Reshaping a nanobody against a sulfurtransferase

A phenylalanine ends the chain of this sulfurtransferase from Gammaproteobacteria, and its aromatic ring lies among several side chains of the starting nanobody. All structures and binding effects described here are computed by a model, not measured.

Target sequence: MTAPFWDLARLDRSRFDPGLFDPEGFLRDPGLWTPALADEMARCLDLNTGAGLSPAHREVLAGCRDFYSRYQRMPTTRAFVKHLGQTLGEPHGSSAALMALFPDTPMRLVALCAGLPKPPNCF

Starting nanobody: QVQLQESGGGLVQAGGSLRLSCAASAALSSFQIVGWYRQAPGKERAAAAAATKRGLTFAADSVKGRFTISRDNAKNTVYLQMNSLKPEDTAVYYCAAQRSASDDYVYWGQGTQVTVSS

Co-folded model of the target and the binder:
Amino acid sequence: MTAPFWDLARLDRSRFDPGLFDPEGFLRDPGLWTPALADEMARCLDLNTGAGLSPAHREVLAGCRDFYSRYQRMPTTRAFVKHLGQTLGEPHGSSAALMALFPDTPMRLVALCAGLPKPPNCF
Amino acid sequence: QVQLQESGGGLVQAGGSLRLSCAASAALSSFQIVGWYRQAPGKERAAAAAATKRGLTFAADSVKGRFTISRDNAKNTVYLQMNSLKPEDTAVYYCAAQRSASDDYVYWGQGTQVTVSS
């Protein structure tokens, strides 16, 4: 199964202004994020084999936006899984749980869907 | 500490092909993801193509169908086959790798110049 890198060619330009995003698809202004933008990013990424964001995915996105709001920076992967474990409970506090929802490059995918900047030291 | 060494860059005419190599000092199976970034003059560095440990491949839409990433685990080497090259592909190409999803560190090579003349 091949998952594409995000780029602006997949964006529905009738609904979303490509100028809102950087060349890798990260939203330039986190304050412009909406649930509809999250759904569009998930669609472009073919997340969940095309099924899009489940409630579990949405909890993770909310967790990342909460972290960003509190600390005014993106977490490292380790800080984020710790944050999820503290706020959502122990099963959420592992890289394995995060990878199950956002495979291969979890922090990149979470940031894209949550309308947040590219995380530090991620691929 | 992992070291990544690129080779195979150079000057090529539009429509031509090049194959980039990236030799890793650690087993490729120890990396969750390996791949190639590129930085064109005056632009930000952006991902071009990548391959995961599971064998999934990614490519930017601008290179999809023209660039193919592959690996030779016996040689600990990642390849980028670049076909139907365009002047827009002119950039410094960087090999990059990350060991695991929980590892907040990306290893980078020194970069190799690819120049595509019209």
């Amino acid at each position: 199964m091949t998952a594409p890198f995000w780029d602006l060619a997949r964006l529905d330009r009738s609904r979303f202004d490509p100028g809102l995003f950087d060349p890798e698809g990260f939203l330039r202004d986190p304050g412009l994020w909406t649930p509809a933008l999250a759904d569009e990013m998930a669609r472009c990424l073919d997340l969940n084999t095309g099924a899009g964001l489940s409630p579990a995915h949405r909890e993770v996105l909310a967790g990342c936006r909460d972290f960003y709001s509190r600390y005014q920076r993106m977490p490292t992967t380790r800080a984020f899984v710790k944050h999820l474990g503290q706020t959502l409970g122990e099963p959420h506090g592992s890289s394995a749980a995060l990878m199950a929802l956002f495979p291969d490059t979890p922090m990149r995918l979470v940031a894209l869907c949550a309308g947040l900047p590219k995380p530090p030291n991620c691929f | 500490q992992v070291q990544l060494q690129e080779s195979g860059g150079g000057l090529v005419q539009a429509g031509g092909s090049l194959r980039l190599s990236c030799a890793a000092s650690a087993a490729l199976s120890s990396f969750q993801i390996v791949g190639w970034y590129r930085q064109a003059p005056g632009k930000e560095r952006a991902a071009a193509a990548a391959a995961t440990k599971r064998g999934l491949t990614f490519a930017a839409d601008s290179v999809k169908g023209r660039f193919t990433i592959s690996r030779d685990n016996a040689k600990n080497t990642v390849y980028l086959q670049m076909n139907s090259l365009k002047p827009e592909d002119t950039a410094v190409y960087y090999c990059a790798a990350q060991r695991s999803a929980s590892d907040d560190y990306v290893y980078w090579g020194q970069g190799t110049q690819v120049t595509v003349s019209s």

Numbering is sequential along each chain, not by antibody convention. The ring, target Phe123, meets binder Ile33, Tyr37, Ala50, Ala96 and Val106. Both chains have an Asp104: the target's faces the binding loops CDR1 and CDR2, while the binder's sits in CDR3. Each candidate carries substitutions in the binder and is compared with the current lead, initially the starting nanobody.

The first candidate is Gly35Phe+Leu56Ile+Ser102Gly. Gly35 in CDR1 grazes target Phe123, Leu56 in CDR2 brushes the target's N-terminus, and the Ser102 backbone in CDR3 hydrogen-bonds to target Arg78. Against the target, this form is predicted to perform far worse than the current lead. It cannot be placed reliably, perhaps because a ring at position 35 crowds Phe123.

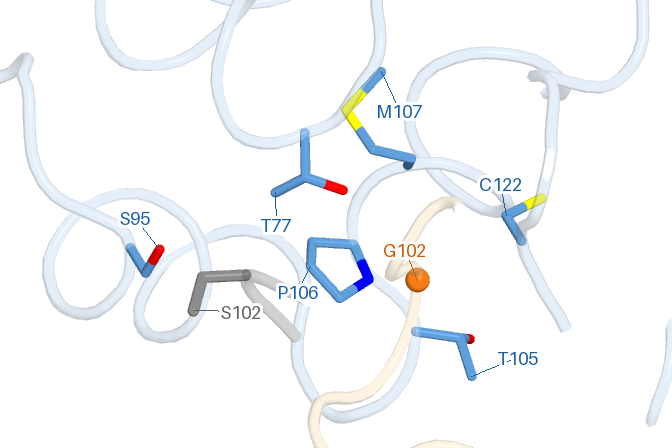
Ser102Gly on the earlier pose, with the old side chain gray, the new residue orange, and target residues including Thr77 and Ser95 blue. Dashes in these pictures mark polar contacts in a single prediction; the text follows the consensus of the predictions, so the two can differ.

Next comes Gln32Lys+Ile33Ala+Val106Phe. In CDR1, Gln32 hydrogen-bonds to target Asp104 and Ile33 touches target Thr105 and Phe123; in CDR3, Val106 meets target Cys122 and Phe123. If these substitutions are made, binding is predicted to be far better, and this becomes the current lead. The pose shifts: Lys32 rests against target Asp104, Ala33 and framework Ala47 against Phe123, and Phe106 against target Asn121 and Phe123. Less bulk at 33 and an aromatic partner at 106 may fit the terminal ring better, though no substitution can be credited alone.

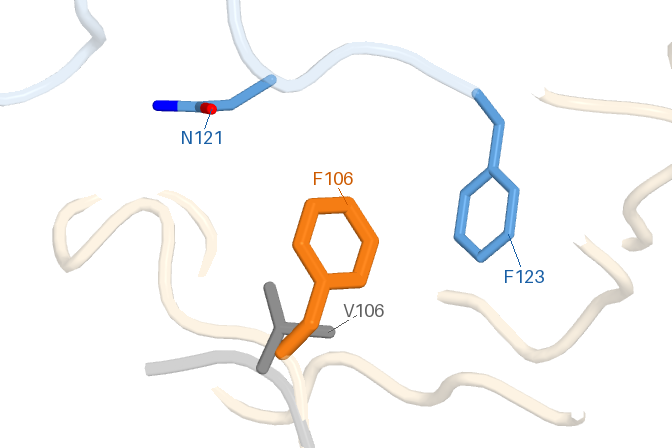
Val106Phe beside target Asn121 and Phe123, with the old binder laid onto the new pose.

In Leu56Ile+Phe58Ile+Ala101Phe, the CDR2 residue Phe58 starts against target Trp6 and Arg108, while Leu56 and Ala101 make only glancing contacts. What happens to predicted binding is that it falls sharply. Ile58 meets Arg108 and Phe123 but leaves Trp6, Phe101 finds no steady partner, and binder Arg54 and Thr57 lose hydrogen bonds. Removing the ring at 58 may loosen CDR2.

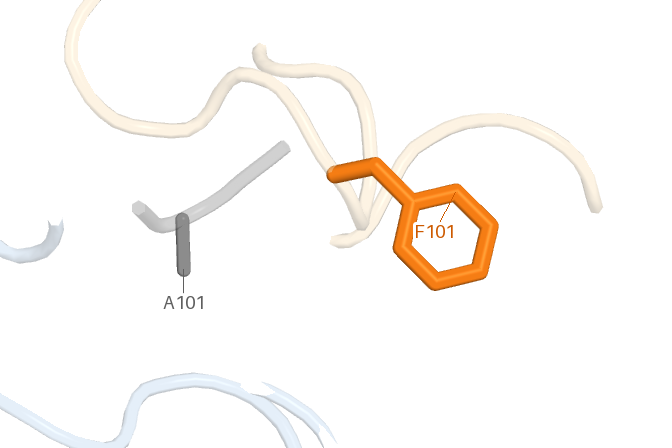
Ala101Phe, with the old binder laid onto the new pose and no target residue close enough to draw.

Lys53Arg+Ala101Ser+Ser102Val replaces two residues whose backbones bond to the target, Lys53 to Asp104 and Ser102 to Arg78, and an alanine that skims target Thr77 and Met99. This form is predicted to perform better than the current lead and takes its place. Arg53 adds a salt bridge to target Asp104, although neighboring Arg54 loses its own. Ser101 hydrogen-bonds to target Ser95 and touches Met99, while Val102 leans on Ser95 and bonds backbone to backbone with Arg78. The gain may reflect a closer CDR3 fit, the relocated charge pair, or both.

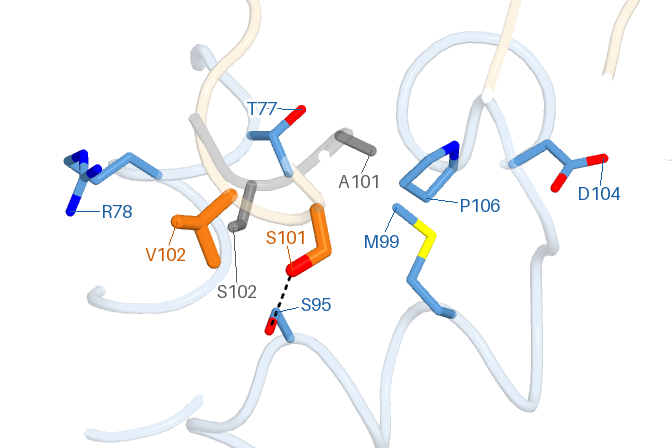
Ala101Ser and Ser102Val among target residues including Thr77, Arg78, Ser95 and Met99.

Ala59Leu+Gln98Met+Asp104Thr alters Ala59, which lies against target Phe5, and two CDR3 side chains that hydrogen-bond to the target, Gln98 to the Asn121 backbone and Asp104 to Thr77. With these substitutions, binding is expected to be far poorer. No dependable pose emerges. Methionine cannot reproduce glutamine's hydrogen bonding, which may contribute.

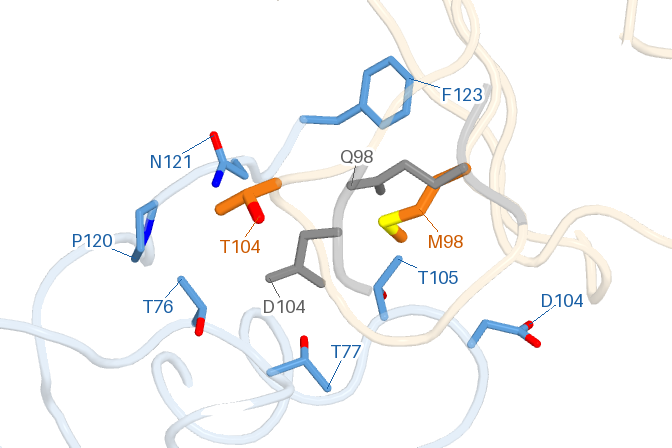
Asp104Thr and Gln98Met on the earlier pose, near target Thr77, Asn121 and Phe123.

In Lys32Arg+Thr57Ile+Ala97Lys, Lys32 begins against target Asp104 and Ala97 at the edge of Phe123. Thr57 in CDR2 touches target Phe5 and bonds to the backbones of target Pro4 and Trp6. Modelled binding goes down steeply. Arg32 gains a bond to the target's Asp104 backbone, but Ile57 merely touches Pro4 and Lys97 has no stable contact. The threonine hydroxyl probably helps hold the target's N-terminal segment alongside CDR2.

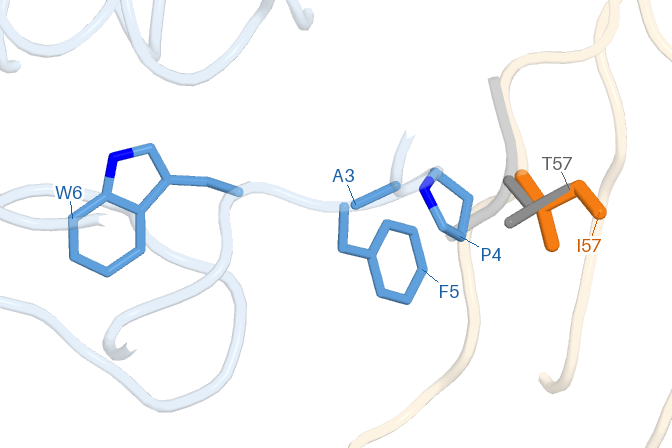
Thr57Ile beside target Ala3, Pro4, Phe5 and Trp6.

Val34Thr+Arg53Tyr+Ala97Gly changes the arginine paired with target Asp104 and two residues on the fringe of Phe123. Against the target, this form is predicted to perform far worse than the current lead. Its placement is uncertain, although tyrosine lacks the charge that a salt bridge needs.

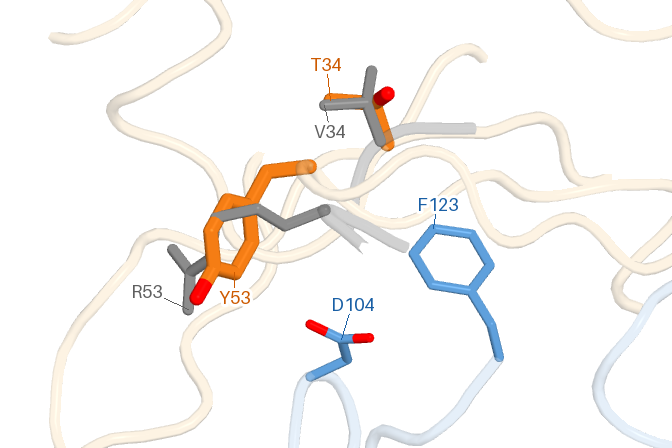
Arg53Tyr and Val34Thr with target Asp104 and Phe123.

Arg53Ile+Ser101Ala+Val102Gly replaces that same arginine and the CDR3 pair contacting target Arg78, Ser95 and Met99. If it is made, computed binding is far poorer. All three new residues only graze the target. The likely costs are the lost charge at 53, the lost hydroxyl at 101 and a more flexible backbone at 102.

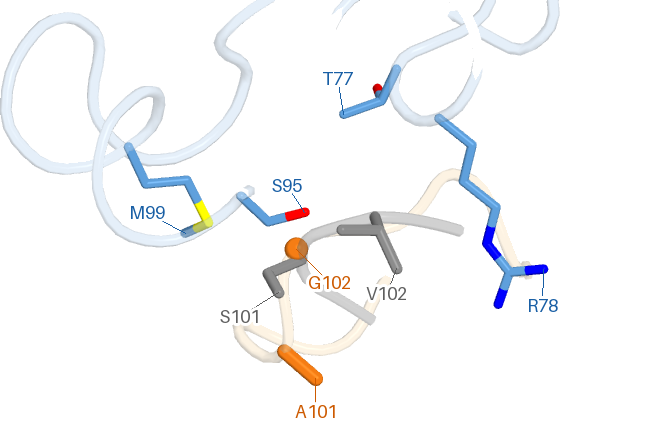
Val102Gly and Ser101Ala with target Thr77, Arg78, Ser95 and Met99.

Val34Ser+Arg53Thr+Phe106Ser puts small polar residues in place of the valine near Phe123, the salt-bridging arginine and the ring against target Asn121 and Phe123. Predicted binding drops greatly. No trustworthy complex results, plausibly because aromatic packing and a charge pair disappear together.

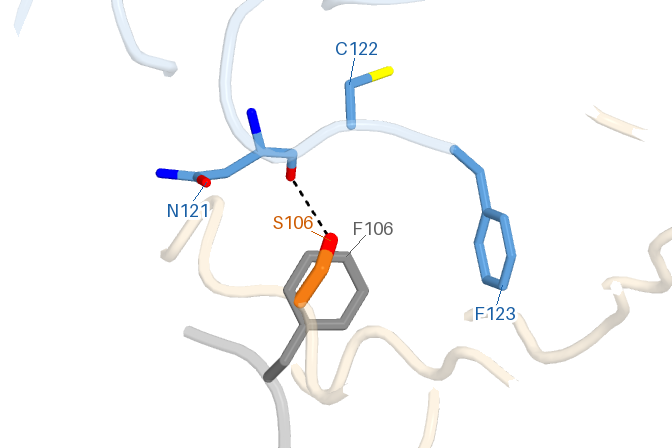
Phe106Ser with target Asn121, Cys122 and Phe123.

In Arg54Asn+Phe58Tyr+Phe106Met, Arg54 starts against target Pro103 and Asp104, Phe58 against Trp6 and Arg108, and Phe106 against the target's C-terminus. This form is expected to perform far worse than the current lead. With no reliable pose, the contacts cannot say which substitution is responsible.

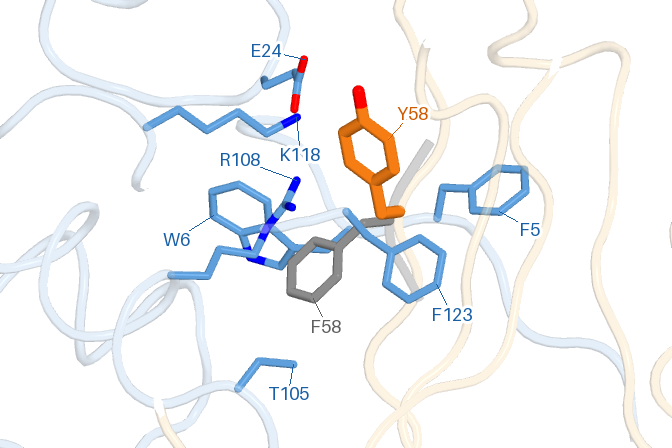
Phe58Tyr on the earlier pose, near target Phe5, Trp6, Arg108 and Phe123.

Lys32Arg+Gly35Trp+Ser101Trp enlarges residues lying by target Asp104, Phe123 and Ser95, respectively. If these substitutions are made, binding is predicted to be far poorer. The binder finds no convincing position, and two tryptophans may simply need more room than glycine and serine leave.

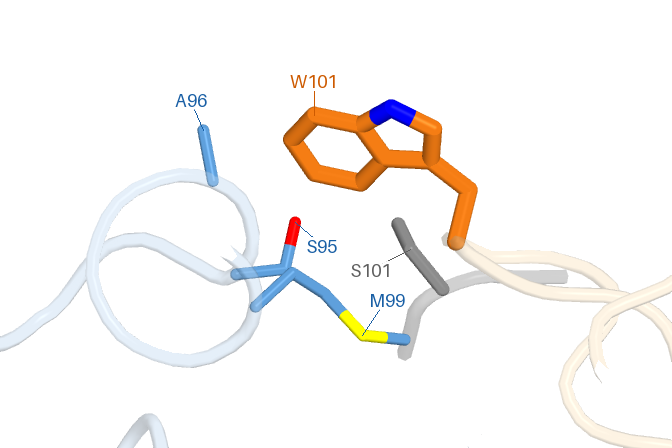
Ser101Trp on the earlier pose, with target Ser95, Ala96 and Met99.

Arg54Tyr+Phe58Arg+Asp104Arg changes the charge at binder positions touching target Asp104, Arg108 and Thr77, respectively. What happens to modelled binding is that it falls a long way. The pose is unresolved, but Arg58 could repel target Arg108, and arginine at 104 cannot accept hydrogen bonds as aspartate does.

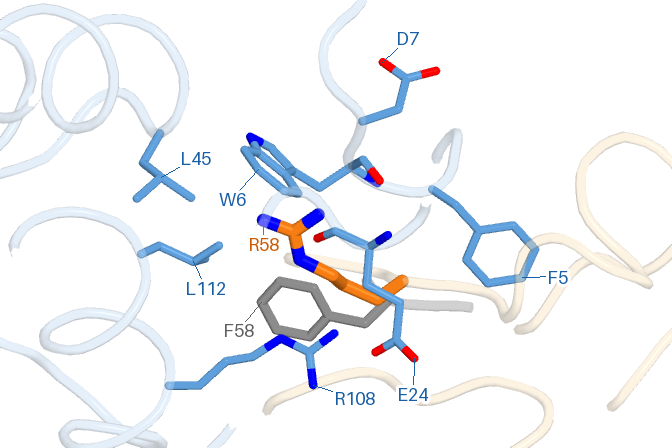
Phe58Arg on the earlier pose, near target Phe5, Trp6, Glu24 and Arg108.

Gly35Phe+Arg53Tyr+Phe58Glu revisits the glycine near Phe123, the arginine paired with target Asp104 and the ring against Trp6 and Arg108. Against the target, this form is predicted to do far worse than the current lead, and it lacks a credible pose. Glutamate could in principle pair with Arg108, but crowding at 35 and the missing ring and salt bridge may outweigh that.

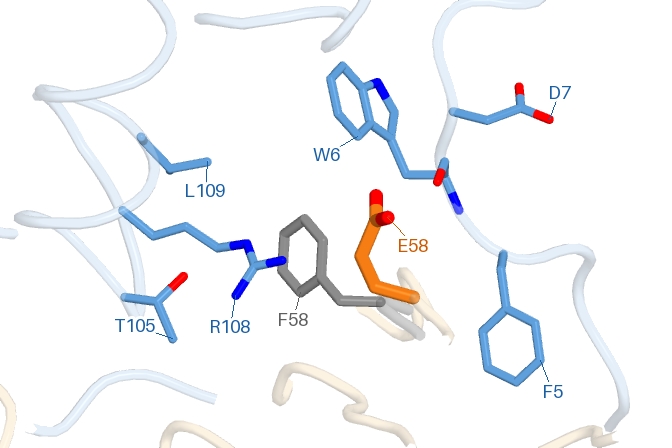
Phe58Glu on the earlier pose, near target Trp6, Asp7, Arg108 and Leu109.

In Ala50Ser+Ala97Val+Asp103Thr, Ala50 of CDR2 begins against target Phe123, while Ala97 and Asp103 of CDR3 just reach Phe123 and Arg78, respectively. With these substitutions, binding is expected to be far poorer. No clear pose is available to explain why, though a hydroxyl at 50 may suit the nonpolar ring badly.

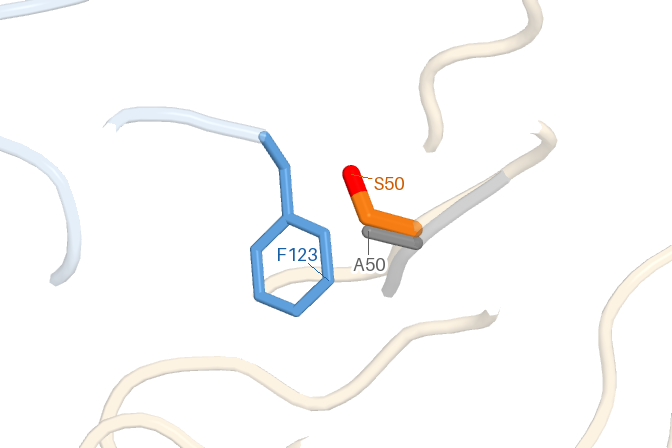
Ala50Ser on the earlier pose, beside target Phe123.

Phe58Tyr+Val102Ile+Asp104Pro alters the ring against target Trp6 and the CDR3 residues bonded to target Arg78 and Thr77. Predicted binding goes down sharply, and the arrangement of the complex is uncertain. Proline removes the carboxylate and restricts the backbone, so it may distort CDR3.

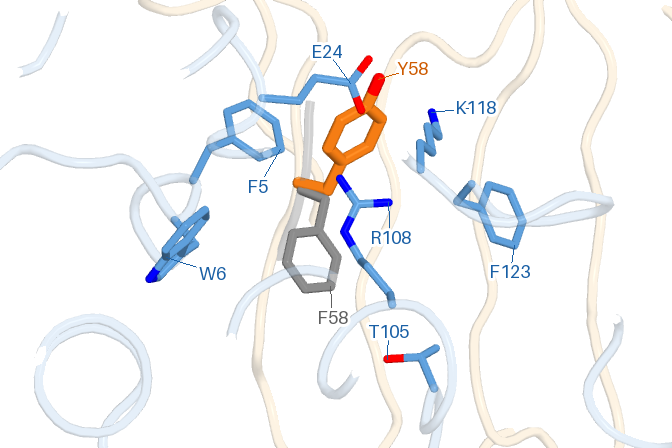
Phe58Tyr on the earlier pose, with target residues including Trp6, Thr105 and Arg108.

Thr57Lys+Phe58Tyr+Ala59Met rewrites the CDR2 stretch that runs along target Pro4, Phe5 and Trp6. This form is computed to perform far worse than the current lead. In a shifted pose, Tyr58 keeps its hold on Trp6 and Arg108 and adds a hydrogen bond to target Thr105, but Lys57 and Met59 make little contact. The new bond apparently cannot repay the loss of those made by Thr57.

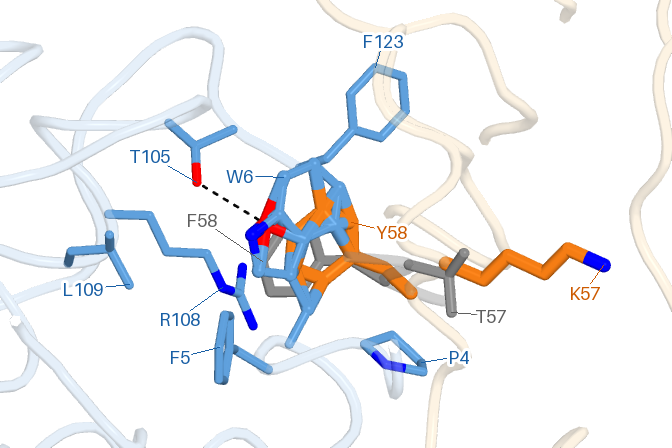
Phe58Tyr and Thr57Lys near target Pro4, Phe5, Trp6, Thr105 and Arg108.

Thr57Ser+Ala59Met+Ser101Glu changes two residues touching target Phe5 and the serine bonded to target Ser95. If it is made, binding is predicted to be poorer. Ser57 keeps a hydroxyl and bonds extensively to the target backbone, and Met59 touches Phe5. However, framework Ala49 and Ile69 lose Phe5, and Glu101 lacks the Ser95 bond. The retained hydroxyl may explain why this decline is milder than those of the candidates with isoleucine or lysine at 57.

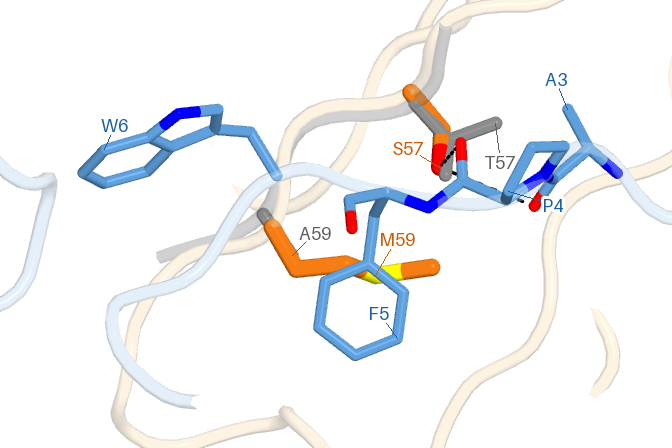
Thr57Ser and Ala59Met with target Ala3, Pro4, Phe5 and Trp6.

The best design overall is Gln32Lys+Ile33Ala+Lys53Arg+Ala101Ser+Ser102Val+Val106Phe. Its interface is modelled with confidence, and it is predicted to bind far better than the starting nanobody.

Final sequence: QVQLQESGGGLVQAGGSLRLSCAASAALSSFKAVGWYRQAPGKERAAAAAATRRGLTFAADSVKGRFTISRDNAKNTVYLQMNSLKPEDTAVYYCAAQRSSVDDYFYWGQGTQVTVSS

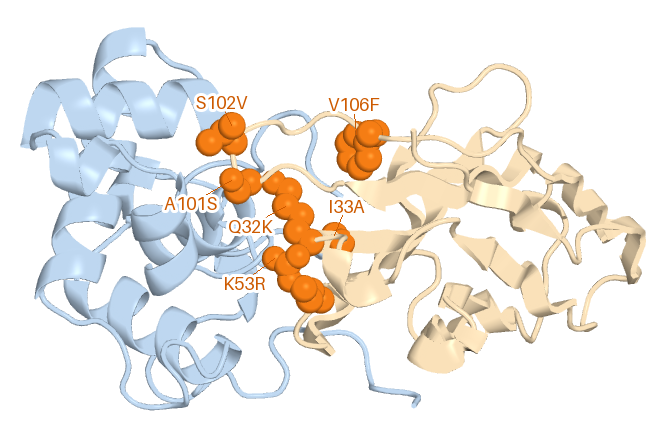
The final complex, with the target pale blue, the binder pale orange and the substituted side chains as orange spheres.

The predictions favor a binder that surrounds target Phe123 with small alanines at 33, 47, 50 and 96 and aromatic rings at 37 and 106, while Gln98 bonds to the nearby target backbone. They favor positive side chains around target Asp104, including arginine at 53. Along the target's N-terminal segment, they prefer a hydroxyl at 57, phenylalanine at 58 and a small residue at 59. In CDR3, they favor compact Ser101 and Val102 beside target Ser95, and aspartate at 104 to bond with target Thr77.

They disfavor bulk at 35, 59 and 101, glycine at 102, and the removal of charges or hydrogen-bonding groups that already have partners. Because every substitution comes in a group, these preferences for single positions remain inferences.